Q: How does an antibody hold a site where acidic side chains sit among greasy leucines and alanines? The target is an RNA polymerase sigma factor 70 region 4 type 2 domain-containing protein.

The target sequence is MLLDLLDRLPEERREAFVLTQLLGLPYTEAAALGDCPVGTVRSRVARARMTLTALIADAEEVVRPYE

The starting antibody Fv is VH: EVQLQQSGAELVRAGSSVKMSCKASGYTFTSSIMNWVKQRPGQGLEWIGYISPKVGYTKYNEKFKGKTTLTVDKSSSTAYMQLRSLTSEDSAVYFCARQPLTETPGRLDYWGQGTTLTVSS VL: DIQMTQTTSSLSASLGDRVTISCRASQDIEDNLNWYQQKPDGTVSLLIYYASKLRSGVPSRFSGSGSGTDYSLTISNLEQEDIATYFCQQYKKKPRTFGGGTKLEIK

Predicted structure:
Amino acid sequence: MLLDLLDRLPEERREAFVLTQLLGLPYTEAAALGDCPVGTVRSRVARARMTLTALIADAEEVVRPYE
Amino acid sequence: EVQLQQSGAELVRAGSSVKMSCKASGYTFTSSIMNWVKQRPGQGLEWIGYISPKVGYTKYNEKFKGKTTLTVDKSSSTAYMQLRSLTSEDSAVYFCARQPLTETPGRLDYWGQGTTLTVSS
Amino acid sequence: DIQMTQTTSSLSASLGDRVTISCRASQDIEDNLNWYQQKPDGTVSLLIYYASKLRSGVPSRFSGSGSGTDYSLTISNLEQEDIATYFCQQYKKKPRTFGGGTKLEIK
Repeated sequence: MLLDLLDRLPEERREAFVLTQLLGLPYTEAAALGDCPVGTVRSRVARARMTLTALIADAEEVVRPYE
Repeated sequence: EVQLQQSGAELVRAGSSVKMSCKASGYTFTSSIMNWVKQRPGQGLEWIGYISPKVGYTKYNEKFKGKTTLTVDKSSSTAYMQLRSLTSEDSAVYFCARQPLTETPGRLDYWGQGTTLTVSS
Repeated sequence: DIQMTQTTSSLSASLGDRVTISCRASQDIEDNLNWYQQKPDGTVSLLIYYASKLRSGVPSRFSGSGSGTDYSLTISNLEQEDIATYFCQQYKKKPRTFGGGTKLEIK
């Protein structure tokens, strides 16, 4: 479940992902909330996506063990 | 002109709750972030947390989690802070303060006049 | 938490003097520092942001300086209206934290 997977992210990456990808804030507004440069928001989102993609792939592998 | 008008002084009993308000005018309420700050003599200023009026996102200083709830009413351009389980340690002046959405984050460019809370035993 | 220290809690000076108020952070805050003025009536105003940038409308006799862990607010040519308490505040890390304040009085 996506919410459970989000809880496995470091807090700063989870925050950046939730603010921009789920709540739809511009990266500049997420940066203001996070007290960080916009580039930091971008890198946090990118790393969050990579981690979530890996976690989703692992969950799918467990469900289908005999492939 | 930007103005933040806070609700009046409160005298409340220990153990109760209080909700104070901060009405914003002179700017688009949802285009800035509302912060709250506590001031007690001898302890200086303490940042409580903030709320994004646009999406309702909140961030709290860990010291105030469980004590404080921040909310907004977009239709009245008003931010609220509720304090629960009041003790004498909660007696203070409480400010709301606006944080603009700019490249220099963290600055509080307009402050309300403050709300004095006195908690009686 | 990053602790902000203003070791001078009270300062007296004469009109026309040059006054320097110090603020020290417990770790490098990379110029992520603001200065606020609180007048005797309780009114709070932003003076300086990002360590040295003067907010529009603030008199040029106010200036901010410093880097790393050590920062200063300087008031040149002190005026009666400068009677206030001055606070530094960092925003490098959450929670945002303030110095204890320096109360400025005029002799």

A: It has to cover the nonpolar surface while giving nearby charges suitable partners. The site spans helices bearing target Glu15, Leu19, Leu23, Glu29, Ala32 and Leu33, and loops bearing Leu25 and Asp35. All structures and binding changes here come from computer prediction, not laboratory measurement. Each chain is numbered sequentially, with antibody residues marked heavy or light.

Q: What happens with tyrosine in place of heavy Gly106, a CDR-H3 residue that only grazes target Asp35?

A: The predicted effect is neutral, so the starting Fv remains the best design so far. Tyrosine also just brushes Asp35, while heavy Pro105 loses its packing on target Ala32 and Asp35. The ring seems to add little.

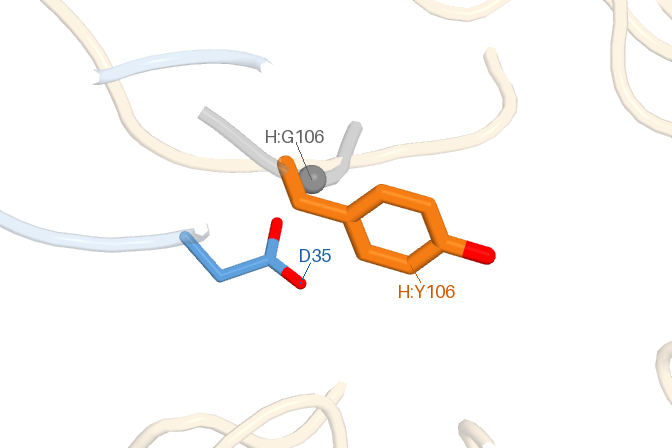
Tyrosine in place of heavy Gly106 near target Asp35, with the old side chain gray, the new one orange and target residues blue. These views use one predicted model apiece and draw its polar contacts as dashes; some don't hold up in repeat predictions, and the text doesn't count them.

Q: Heavy Ser52, in CDR-H2, lightly touches target Leu33. How does asparagine fare in its place?

A: This candidate is expected to be a weaker binder. Asparagine does pack on Leu33, but a larger polar group may fit poorly against that greasy side chain.

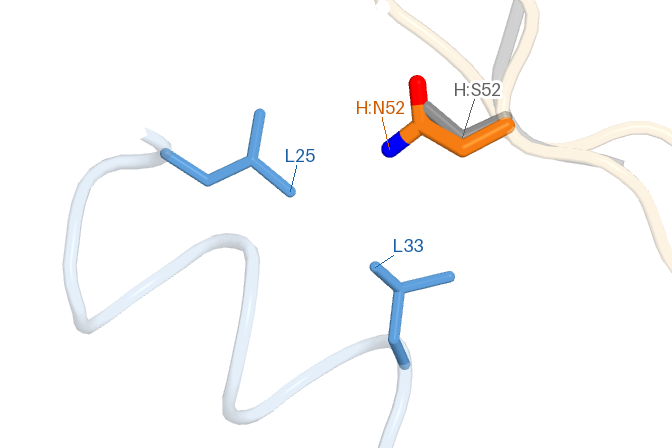
Asparagine in place of heavy Ser52, with target Leu25 and Leu33.

Q: And arginine in place of heavy Lys59, which forms salt bridges from CDR-H2 to target Glu11 and Glu15?

A: Predicted binding is about the same, and the swap is not kept. Arginine retains both bridges, packs on Glu11 and adds a bridge to target Glu12, while heavy Tyr50 gains a hydrogen bond to Glu15. Either positive side chain seems adequate.

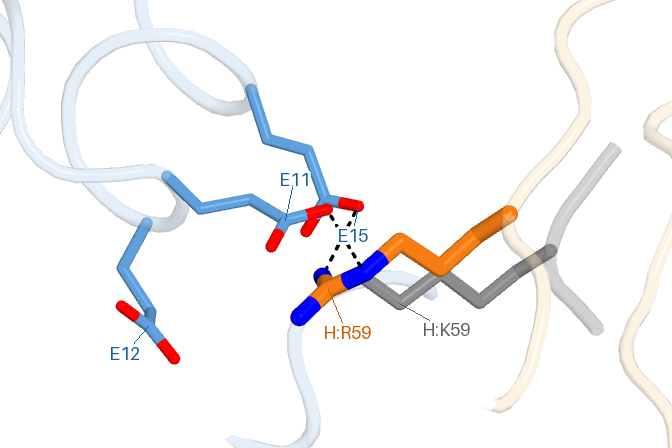
Arginine in place of heavy Lys59, with target Glu11, Glu12 and Glu15.

Q: What about aspartate in place of heavy Ser31, a CDR-H1 residue with no lasting target contact?

A: The predicted effect is again neutral, so serine stays. Heavy Ser52 now packs on target Leu33, but the aspartate finds no steady partner, probably lying too far away to matter.

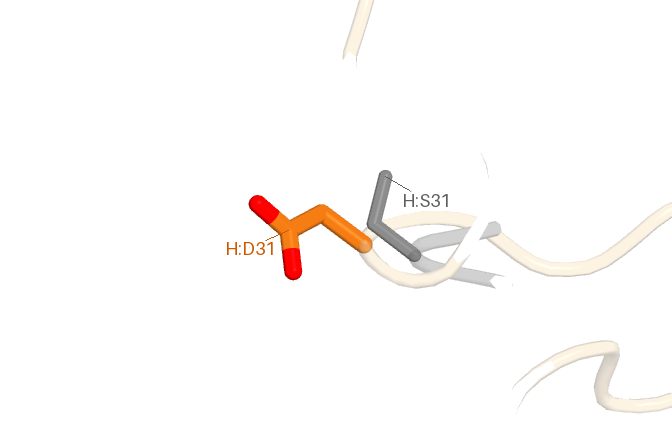
Aspartate in place of heavy Ser31, with no target residue near enough to draw.

Q: Suppose asparagine goes in place of heavy Lys59, the partner of target Glu11 and Glu15?

A: That is predicted to diminish binding. Asparagine manages only a hydrogen bond to Glu15, and light Lys94 shifts its salt bridge from target Asp35 to Glu15. A neutral amide seems a poor substitute for positive charge here.

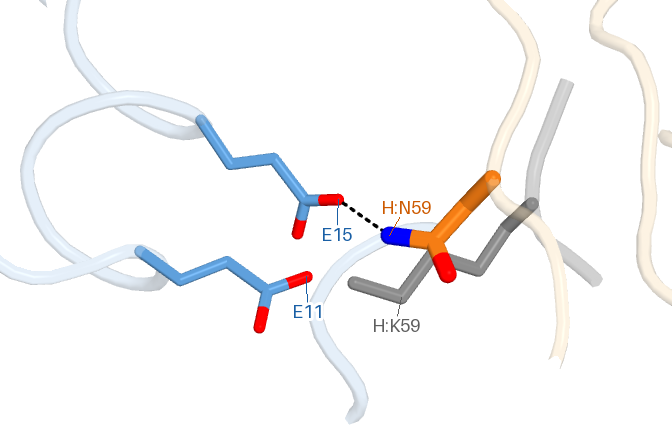
Asparagine in place of heavy Lys59, with target Glu11 and Glu15.

Q: And serine in place of that same bridging lysine?

A: The predicted effect is negative, and no reliable pose emerges. Serine is short and uncharged, so the position likely needs the reach and charge that lysine and arginine share.

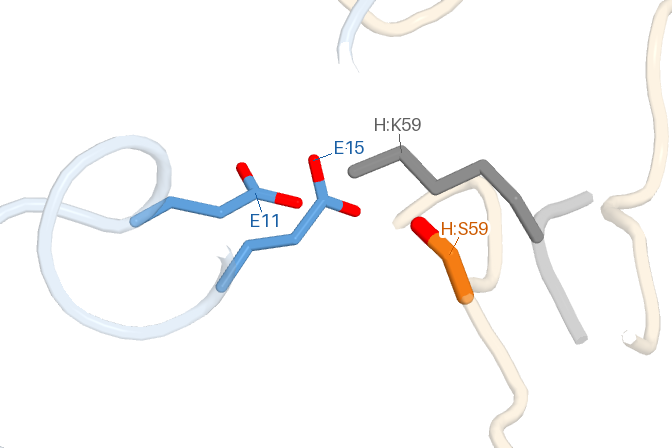
Serine in place of heavy Lys59, with target Glu11 and Glu15.

Q: Light Lys94, in CDR-L3, hydrogen bonds to the backbone of target Leu33 and forms a salt bridge with Asp35. What does leucine do in its place?

A: It is expected to make a weaker binder. The pose is too uncertain to read, but leucine can form neither polar contact and apparently offers too little in exchange.

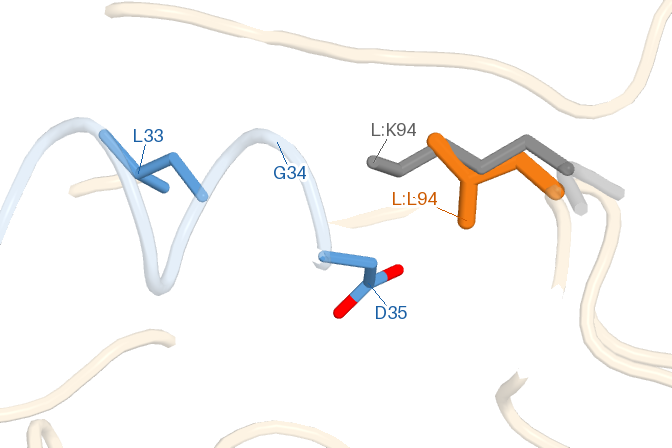
Leucine in place of light Lys94, with target Leu33, Gly34 and Asp35.

Q: How about threonine in place of heavy Val55, which rests on target Leu23 and Leu25 from CDR-H2?

A: The swap is predicted to diminish binding. Threonine has a similar shape and touches both leucines, but it trades a methyl for a hydroxyl, which is probably costly to bury there.

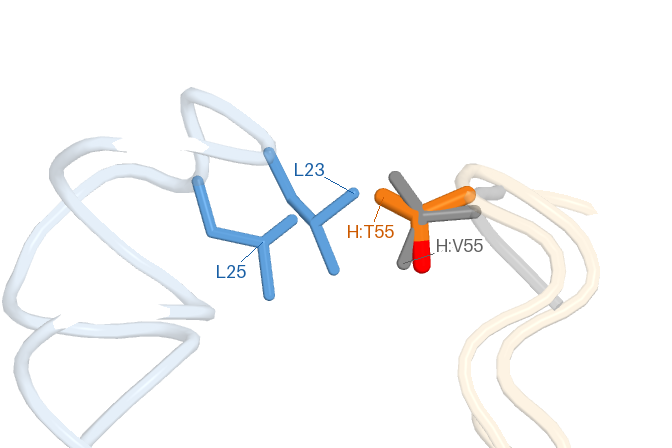
Threonine in place of heavy Val55, with target Leu23 and Leu25.

Q: What if threonine goes in place of light Lys94, with its bonds to target Leu33 and Asp35?

A: The predicted effect is negative. Threonine hardly reaches Asp35, heavy Lys59 loses its bridge to target Glu11, and heavy Pro105 stops packing on Asp35. This side chain seems too small to replace what lysine provides.

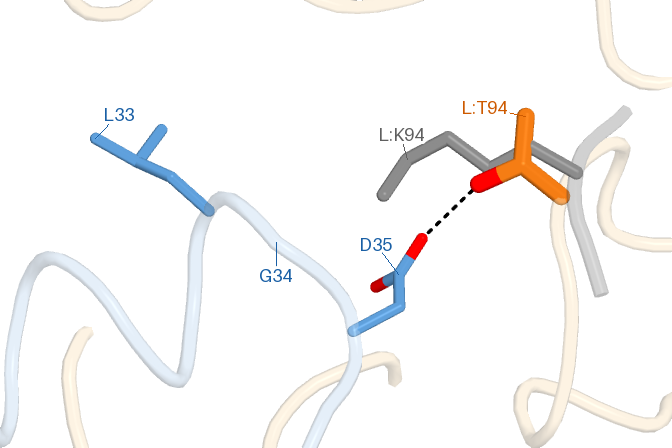
Threonine in place of light Lys94, with target Leu33, Gly34 and Asp35.

Q: Heavy Tyr57, in CDR-H2, hydrogen bonds to target Glu15 and packs on Glu15, Leu19 and Leu23. How does arginine do in its place?

A: This candidate is expected to be a much weaker binder, and its placement is uncertain. Arginine could in principle pair with the glutamate, but likely cannot match a ring that covers leucines while presenting a hydroxyl.

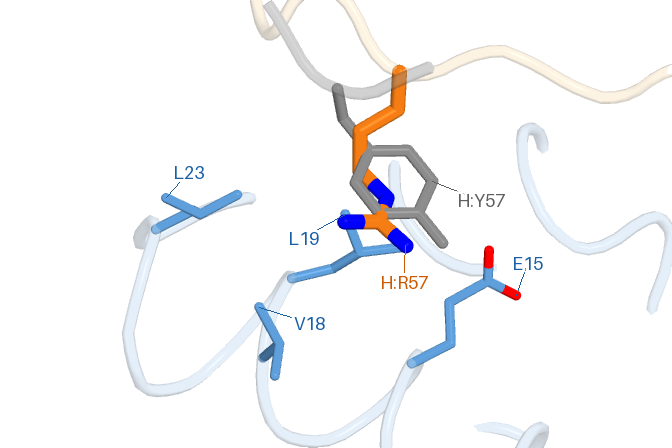
Arginine in place of heavy Tyr57, with target Glu15, Val18, Leu19 and Leu23.

Q: What about tryptophan in place of heavy Ser52, at the edge of target Leu33?

A: It is predicted to diminish binding, with no dependable pose. Since asparagine also fares worse than serine, space here is probably limited.

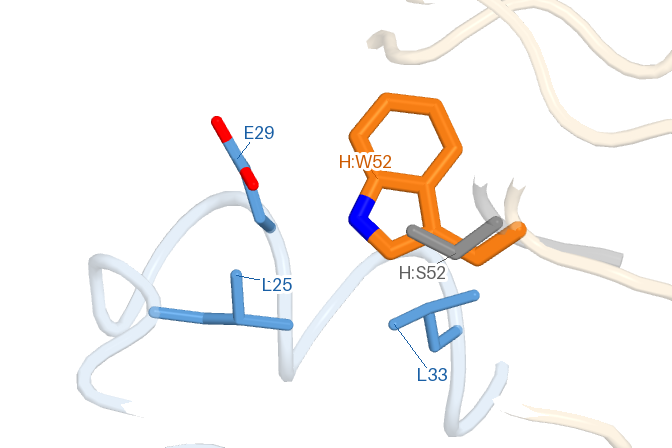
Tryptophan in place of heavy Ser52, with target Leu25, Glu29 and Leu33.

Q: And valine in place of heavy Leu101, which lies against target Glu29 from CDR-H3?

A: The predicted effect is positive, making this the best design so far. Valine packs on target Thr28, Glu29 and Ala32, and heavy Ser52 gains a hydrogen bond to Glu29. The shorter, branched side chain may sit more snugly against the helix.

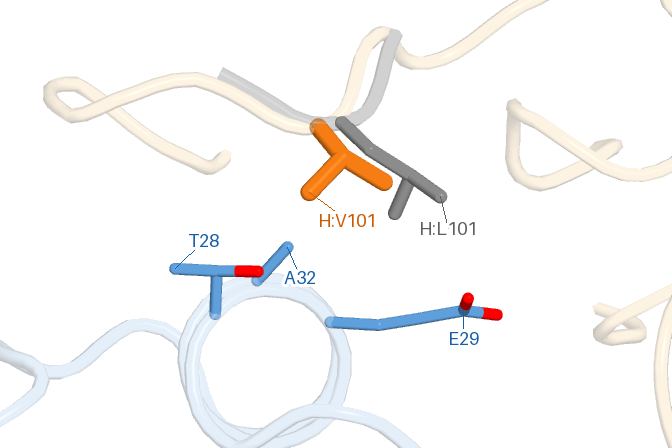
Valine in place of heavy Leu101, with target Thr28, Glu29 and Ala32.

Q: With that valine carried forward, what does phenylalanine do in place of light Lys94, which bonds to target Leu33 and Asp35?

A: It is predicted to boost binding and joins the best design so far. Both polar contacts go, as does the bridge from heavy Lys59 to target Glu11, but the ring packs on target Gly34 and Asp35. Glycine leaves its backbone exposed, and a flat ring may cover it better than leucine or threonine can, although those were assessed without heavy Val101.

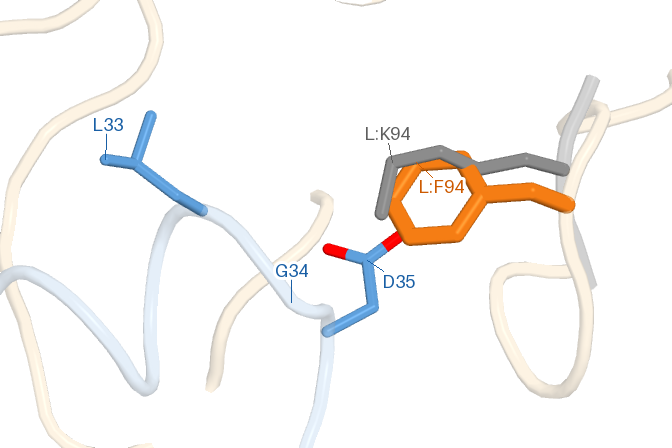
Phenylalanine in place of light Lys94, with target Leu33, Gly34 and Asp35.

Q: Light Tyr91, also in CDR-L3, packs on target Asp35. What about aspartate in its place?

A: The predicted effect is strongly negative, and no pose can be trusted. The swap removes a ring and would set one negative charge beside another, so lost packing and repulsion may both contribute.

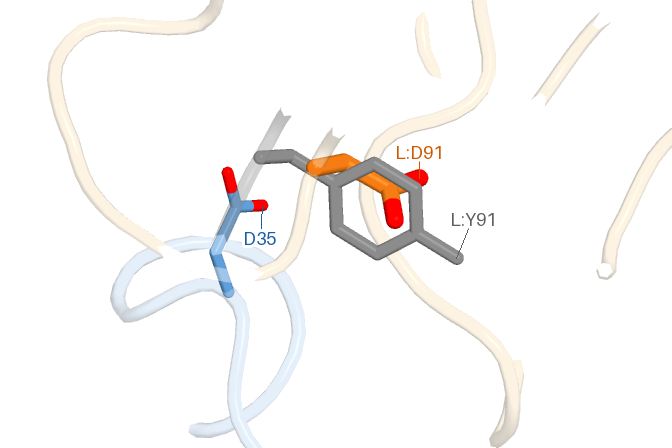
Aspartate in place of light Tyr91, with target Asp35.

Q: How does proline fare in place of heavy Thr104, a CDR-H3 residue without steady target contact?

A: The candidate is expected to be a stronger binder and becomes the best design so far. Proline makes no steady contact either, so the contacts do not explain the gain. It may stiffen the loop in a favorable shape.

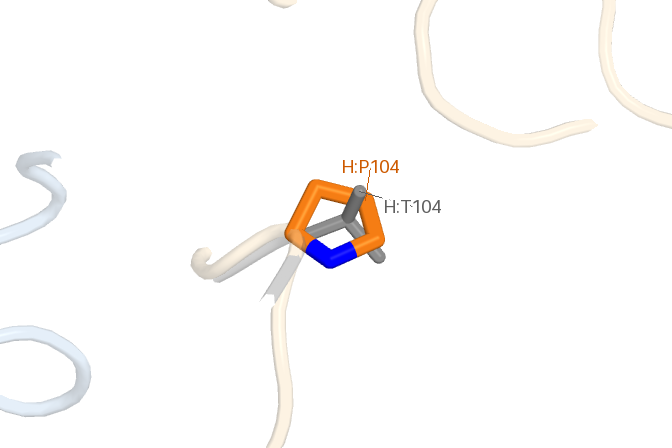
Proline in place of heavy Thr104, with no target residue near enough to draw.

Q: What happens with glutamate in place of light Arg96, which forms a salt bridge from CDR-L3 to target Asp35?

A: That is predicted to diminish binding sharply, leaving the pose unresolved. Reversing the charge presumably turns attraction into repulsion.

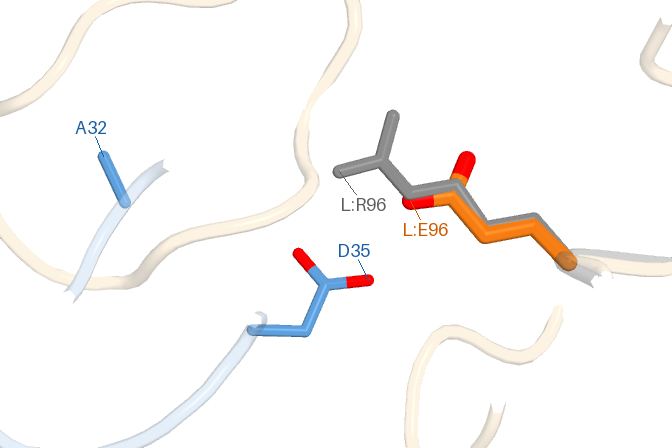
Glutamate in place of light Arg96, laid onto the earlier design's pose, with target Ala32 and Asp35.

Q: In the best design so far, heavy Pro105 of CDR-H3 packs on target Asp35 and Cys36. What about phenylalanine in its place?

A: A weaker binder is expected. The ring settles on target Ala31 and Ala32 instead, and heavy Gly106 loses a backbone hydrogen bond to Asp35. Proline probably helps shape the turn that allows this bond.

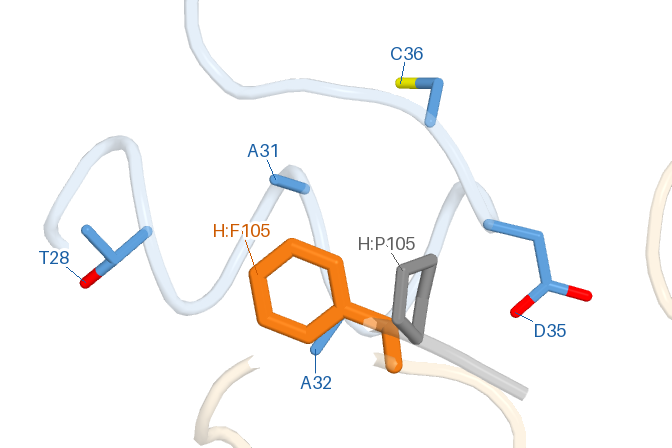
Phenylalanine in place of heavy Pro105, with target Thr28, Ala31, Ala32, Asp35 and Cys36.

Q: Which design comes out best overall?

A: The one combining heavy Val101, heavy Pro104 and light Phe94. It is expected to be a much stronger binder than the start, and its interface is predicted with confidence.

Its sequence is VH: EVQLQQSGAELVRAGSSVKMSCKASGYTFTSSIMNWVKQRPGQGLEWIGYISPKVGYTKYNEKFKGKTTLTVDKSSSTAYMQLRSLTSEDSAVYFCARQPVTEPPGRLDYWGQGTTLTVSS VL: DIQMTQTTSSLSASLGDRVTISCRASQDIEDNLNWYQQKPDGTVSLLIYYASKLRSGVPSRFSGSGSGTDYSLTISNLEQEDIATYFCQQYKKFPRTFGGGTKLEIK

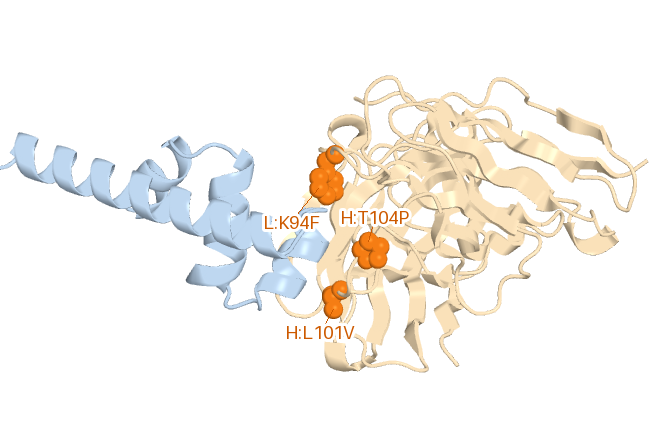
The final complex, with the target pale blue, the binder pale orange and the side chains that differ from the start as orange spheres.

Q: What does this target want from a binder?

A: The predictions favor surrounding target Asp35 with a positive charge at light 96, aromatic rings at light 91 and 94, and heavy Pro105 followed by the backbone of Gly106. Target Leu19, Leu23 and Leu25 suit the nonpolar cover of heavy Tyr57 and Val55, while Glu15 takes that tyrosine's hydroxyl and a long positive side chain at heavy 59.

Around target Glu29 and Ala32, they favor compact valine at heavy 101, with proline nearby at heavy 104. Heavy Ile33, Tyr50, Lys54 and Gln99 also hold the stretch from target Glu29 to Leu33 in the model, though no swap probes them.

They disfavor acids facing target Asp35, a hydroxyl at heavy 55, arginine at heavy 57, bulk at heavy 52 or 105, short neutral residues at heavy 59, and leucine or threonine at light 94. Extra contacts alone do not ensure stronger predicted binding.